Engineer: The target is an acylphosphatase from Alphaproteobacteria: MTAHRTAHVLIHGRVQGVSFRAWTQHQAQLHGLKGWVRNRRDGTVEAVFSGPEDLVKVMLKACHEGPGGSRVEKVEILDQGDPDHDFSSRFEIRETA

The starting binder is a nanobody: EVQLLESGGGEVQPGGSLRLSCAASGFTESDDYTSWYRQAPGKQREWVSVIDDSGHILYAESVKGRFTISRDNAKNTLYLQMSSLRAEDTAVYYCAKEEFSESNGIFTARTYWGQGTLVTVKP

Here is the predicted structure of the unmutated complex.
Amino acid sequence: MTAHRTAHVLIHGRVQGVSFRAWTQHQAQLHGLKGWVRNRRDGTVEAVFSGPEDLVKVMLKACHEGPGGSRVEKVEILDQGDPDHDFSSRFEIRETA
Amino acid sequence: EVQLLESGGGEVQPGGSLRLSCAASGFTESDDYTSWYRQAPGKQREWVSVIDDSGHILYAESVKGRFTISRDNAKNTLYLQMSSLRAEDTAVYYCAKEEFSESNGIFTARTYWGQGTLVTVKP
Repeated sequence: MTAHRTAHVLIHGRVQGVSFRAWTQHQAQLHGLKGWVRNRRDGTVEAVFSGPEDLVKVMLKACHEGPGGSRVEKVEILDQGDPDHDFSSRFEIRETA
Repeated sequence: EVQLLESGGGEVQPGGSLRLSCAASGFTESDDYTSWYRQAPGKQREWVSVIDDSGHILYAESVKGRFTISRDNAKNTLYLQMSSLRAEDTAVYYCAKEEFSESNGIFTARTYWGQGTLVTVKP
């Protein structure tokens, strides 16, 4: 059985204003991952990735590299405590918080 | 010292097959991910397939059903059997050994790359 995982992350660095959210949505959809991404007012990009654990790790690696024009300094994994919940059938871009 | 050397690339007709090999040396324990990536001209390198540390295998959607990753631990060799090749599969293919860590709430990745082998699918 493939382990299911939901990872909640903050992506630090030069990550806003470089099409990071659109890039993230595209990558997550290509890998069949559910979740969402948004900008934070503190300058980070926040994301949730949900799916098979190996695909989540591959997605986190992709985020660590980032799209062209970005410079990712740190991918921080947030302690959520909550288990997987229903996400929409597509990976979403959410409003800035 | 970790070294990865890809081979098996070349020119092929659409619908054809190729088998890529990645000879590995200097590897430590086998608890790392072993992967294939590819980079088409003008694009970022993209993930193709992985064998995780438990032997679980995953593929990118664009290659699922056409590519098969395998590993021969006795020979320290990773393979990518490619079939039903298409023009969009043209790329330099890289094998990689990847170490992922989430220590102290920080995700990090250390990736050892091979030099790449060119696969060209003629239009």

How does it sit?

Analyst: All structures and outcomes here are computed, not measured. Numbering runs sequentially along each chain, not by an antibody scheme. The binder's Y33, D52 and L58 gather around target D54, while its Y37, E98 and T111 make polar contacts with target K61. In CDR3, G105 and F107 pair backbones with a target strand at I77 and V75, and the F107 ring lies between that strand and a helix.

Engineer: Does the binder bind better with D52→T?

Analyst: Yes, far better in the prediction. The CDR2 aspartate puts a negative charge beside target D54. Threonine keeps the packing and hydrogen-bonds to D54, probably turning repulsion into attraction. Binder S54 also gains a hydrogen bond to D54, while Y33 loses its own. This becomes the current lead.

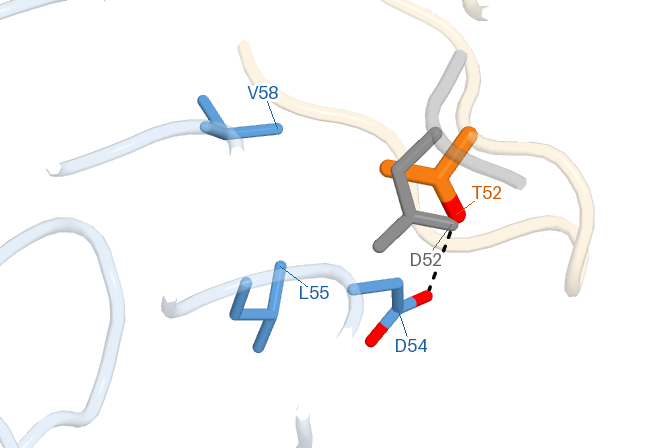
D52→T near target D54, L55 and V58 (blue), with the old side chain (gray) overlaid on the pose of the new (orange). Here and below, any dashes link polar atoms that lie close in one sampled model; some don't hold up in repeat predictions, and the text doesn't count them.

Engineer: Is S30→G good or bad news for binding?

Analyst: The predicted effect is neutral, so the lead stays. Neither residue at this CDR1 position holds a lasting contact with the target.

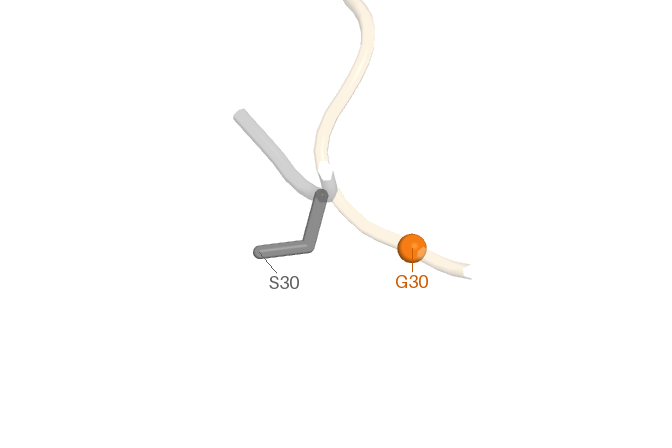
S30→G, with no target residue near enough to draw.

Engineer: Does the E102→F + T111→R variant bind more tightly than the current lead?

Analyst: No, predicted binding is far weaker. In the lead's CDR3, E102 forms a salt bridge with target R5, and T111 grazes target K61. The variant cannot be placed reliably, so its contacts are unknown. Losing an acid and adding a base near two positive residues could both hurt.

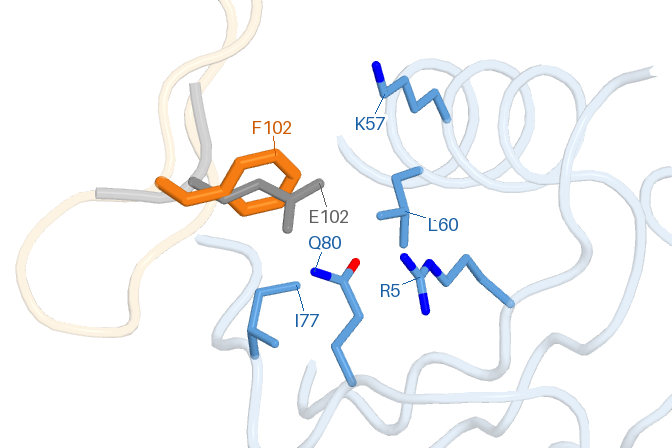
E102→F with target R5, K57, L60, I77 and Q80.

Engineer: Does H56→K + F107→M favor binding or disfavor it?

Analyst: It strongly disfavors it, as modelled. In CDR2, lysine loses histidine's hydrogen bond and packing with target D54. Methionine keeps the backbone pairing at binder position 107 but loses contact with target K61. Either mutation could be responsible.

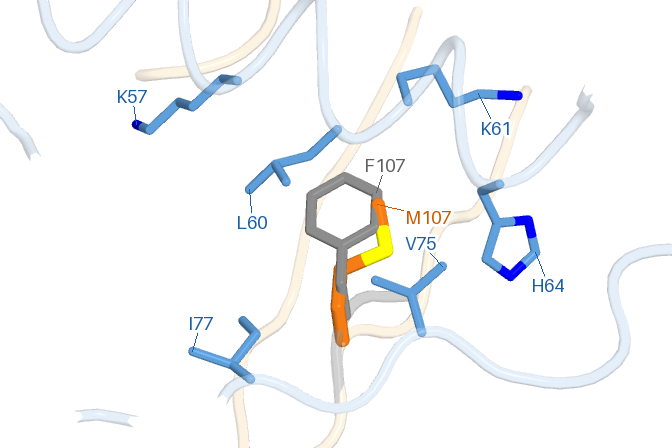
F107→M with target L60, K61, H64, V75 and I77.

Engineer: Is binding better with L58→Q + F107→L?

Analyst: No, it is predicted to be far worse. Polar glutamine in CDR2 keeps target H31 but gives up the hydrophobic L55. Leucine at 107 misses target K61, and binder Y37 loses its hydrogen bond to that lysine. This step cannot separate the costs.

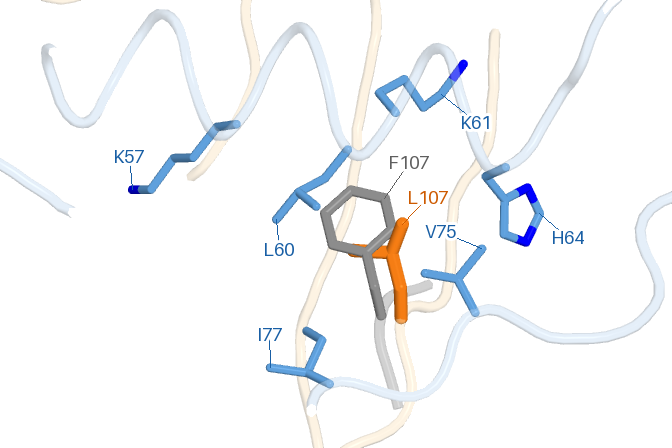
F107→L with target L60, K61, H64, V75 and I77.

Engineer: What's the news for binding with F107→Y?

Analyst: Predicted binding suffers badly. Tyrosine adds only a hydroxyl, yet the packing against target K61 disappears, and binder Y33 and H56 stop packing against target D54. The largely hydrophobic spot around target L60, V75 and I77 may accommodate a polar tip poorly.

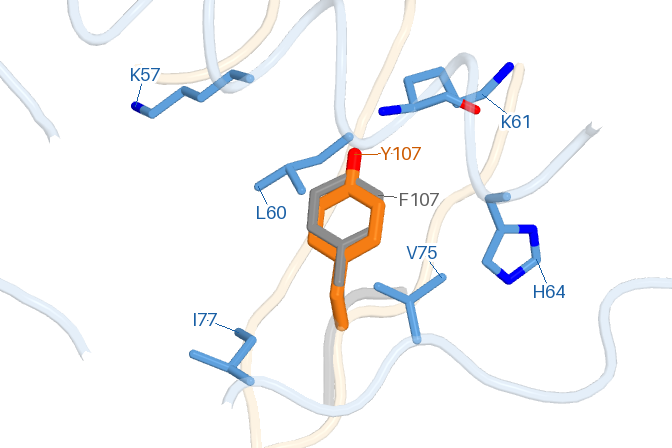
F107→Y with target L60, K61, H64, V75 and I77.

Engineer: Does S54→L + I106→T bind more tightly than the lead?

Analyst: No, computed binding is essentially unchanged, and neither mutation is kept. In CDR2, leucine trades a hydrogen bond to target D54 for packing against T2 and D54. In CDR3, threonine retains target K74 but loses E76. Both changes may be mild, or they may cancel.

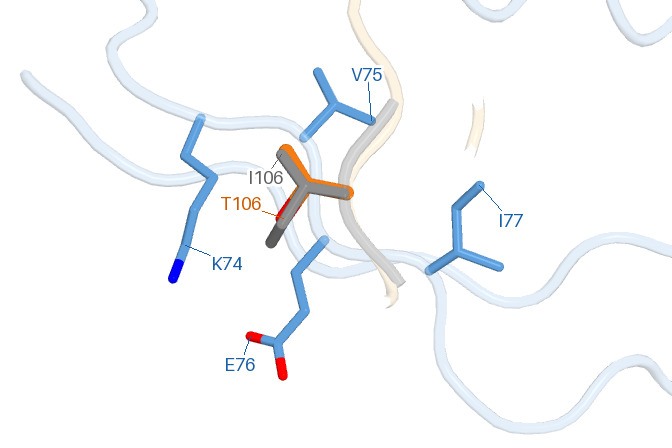
I106→T with target K74, V75, E76 and I77.

Engineer: Does D53→T favor binding or disfavor it?

Analyst: The prediction is that it disfavors it. This CDR2 aspartate sits near the like charge of target D54, while threonine makes no stable contact. Removing that repulsion ought to help, so the contacts don't explain the result.

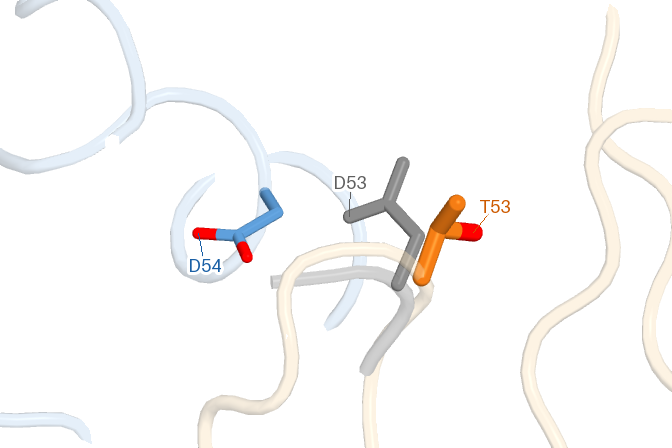
D53→T with target D54.

Engineer: Does A109→D make the binder bind better?

Analyst: No, modelled binding is worse. The CDR3 alanine rests against target K61. Aspartate gains a salt bridge to K61 and a hydrogen bond to target H64, but binder Y37 loses its bond to K61. The new bonds may not repay that loss and the cost of stripping water from a charge.

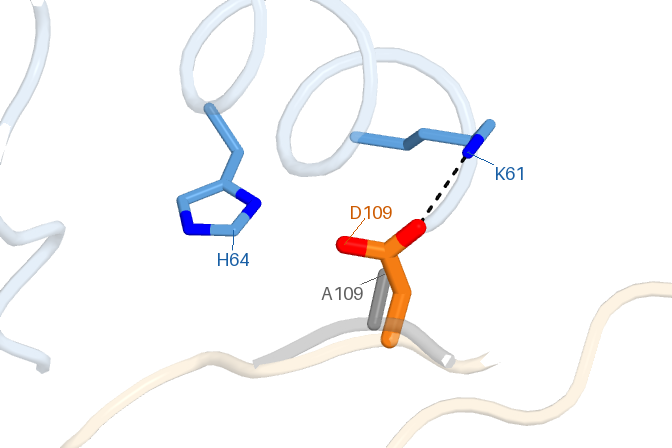
A109→D with target K61 and H64.

Engineer: Is D31→G + E102→D good or bad news?

Analyst: Bad news: predicted binding falls. Position 31 in CDR1 has no persistent target contact either way. The shorter acid at 102 still pairs with target R5 and now touches target I77, which binder F107 lets go. That rearrangement or glycine's flexibility could be the cause.

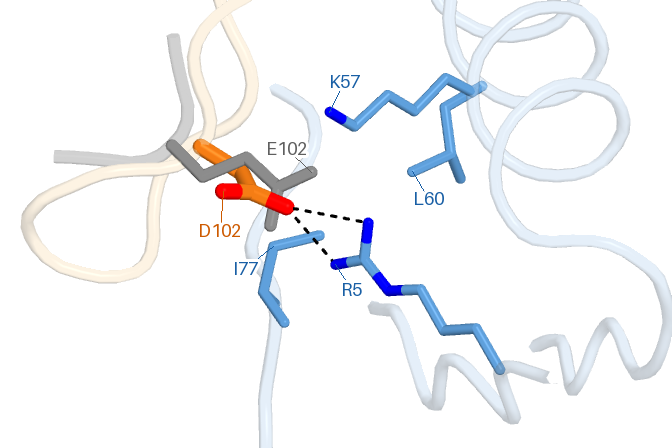
E102→D with target R5, K57, L60 and I77.

Engineer: Does the T52→N variant bind more tightly than the current lead?

Analyst: No, binding is expected to be weaker. Asparagine still hydrogen-bonds to and packs against target D54, but the binder shifts. Its Y33 leaves target K57 and V58 and gains a hydrogen bond to D54. Threonine's compact, branched shape may seat CDR2 better.

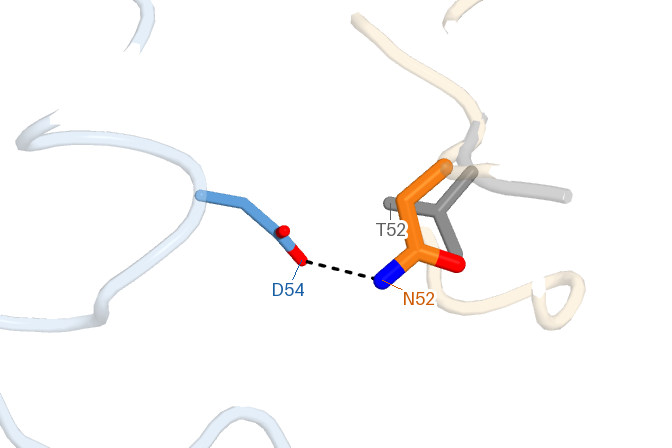
T52→N with target D54, the old binder overlaid on the new pose.

Engineer: Does F107→D favor binding or disfavor it?

Analyst: It heavily disfavors predicted binding. Aspartate keeps the backbone bond to target V75 and hydrogen-bonds to H64, but loses the packing against L60 and K61. A small charged group is probably a poor substitute for a ring against those carbon-rich side chains.

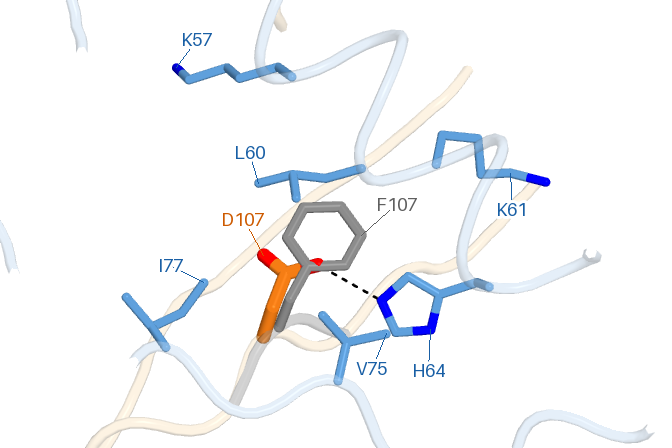
F107→D with target L60, K61, H64, V75 and I77.

Engineer: Does the binder do better with L58→V + A109→P?

Analyst: Yes, predicted binding improves, and this becomes the current lead. The CDR2 valine contacts target L30 and H31, where leucine met H31 and L55. Proline keeps target K61 and picks up H64, which binder F107 releases. It may also stiffen CDR3, but neither mutation can be credited alone.

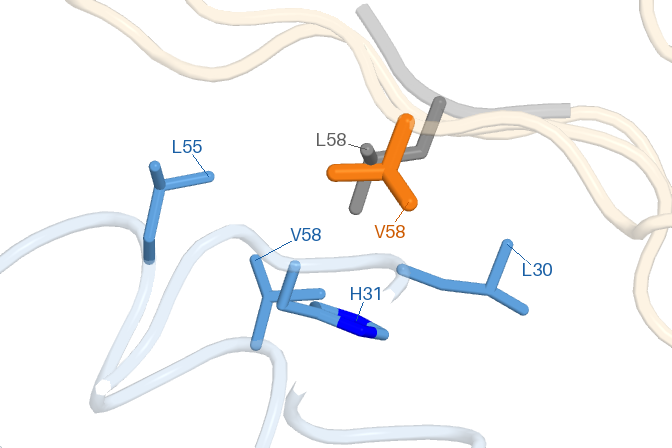
Binder L58→V with target L30, H31, L55 and V58.

Engineer: What's the news with F107→S?

Analyst: Computed binding drops sharply. Serine hydrogen-bonds to target H64 and preserves the backbone pairing, but no longer packs against target L60 or K61. Polar bonds apparently cannot replace the ring's bulk.

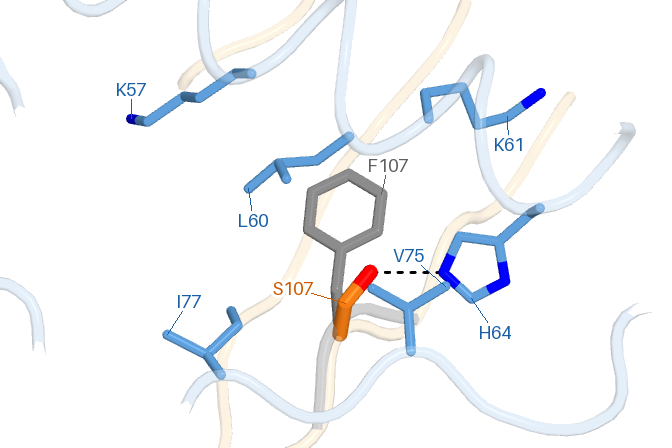
F107→S with target L60, K61, H64, V75 and I77.

Engineer: Does Y33→L + Y59→W bind more tightly than the lead?

Analyst: No, it is modelled as far weaker. In CDR1, leucine keeps target V58 but loses D54, and binder H56 also stops packing against D54. In CDR2, tryptophan gives up tyrosine's faint contact with target L30. Thinner packing around D54 is a plausible cause, though the mutations aren't separated.

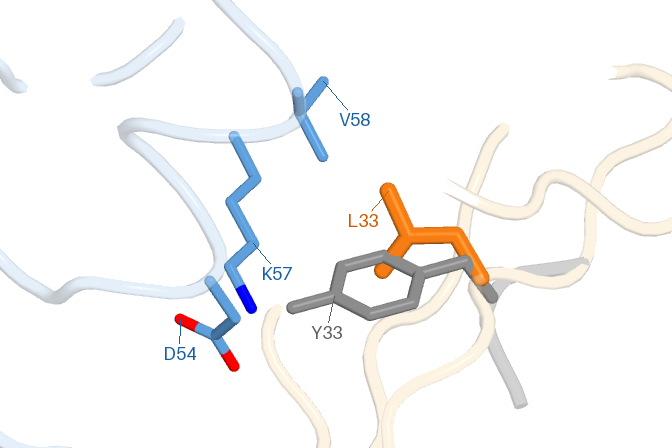
Y33→L with target D54, K57 and V58.

Engineer: Does Y59→I favor binding or disfavor it?

Analyst: Neither, it seems from the prediction, so the lead stands. Isoleucine only brushes target L30, as tyrosine does, and a new contact between binder E61 and target H26 brings no evident benefit.

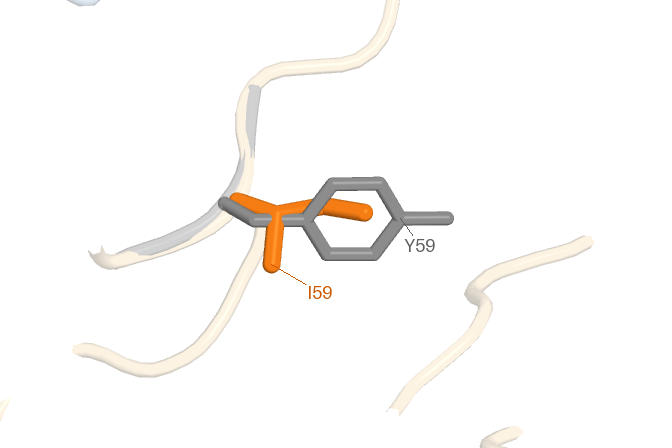
Y59→I, with no target residue near enough to draw.

Engineer: Which design is best overall?

Analyst: The one carrying D52→T + L58→V + A109→P, predicted to bind far better than the start: EVQLLESGGGEVQPGGSLRLSCAASGFTESDDYTSWYRQAPGKQREWVSVITDSGHIVYAESVKGRFTISRDNAKNTLYLQMSSLRAEDTAVYYCAKEEFSESNGIFTPRTYWGQGTLVTVKP

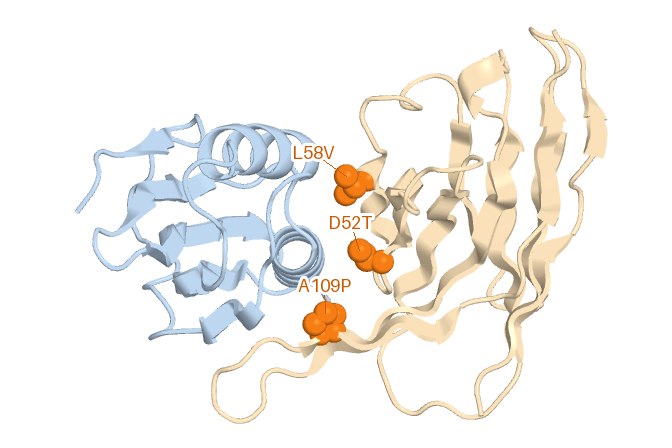
The final complex, with the target pale blue, the binder pale orange and side chains that differ from the start as orange spheres.

Engineer: So what does this target want from a binder?

Analyst: The predictions favor phenylalanine at binder position 107, spanning target L60, K61, V75 and I77 while the CDR3 backbone pairs with the strand. Every replacement tried loses the K61 packing, even tyrosine.

Around target D54, they favor a small, neutral hydrogen-bond donor at binder position 52, threonine over aspartate or asparagine, with Y33, D53 and H56 retained. The best design also keeps binder Y37 and E98 on target K61 and binder E102 on target R5, and has compact nonpolar residues at 58 and 109, supported only as a pair. Binder positions 30 and 59 tolerate the single changes tried.

They argue against acids at binder positions 52, 107 and 109, and against trading the ring's packing for extra polar bonds.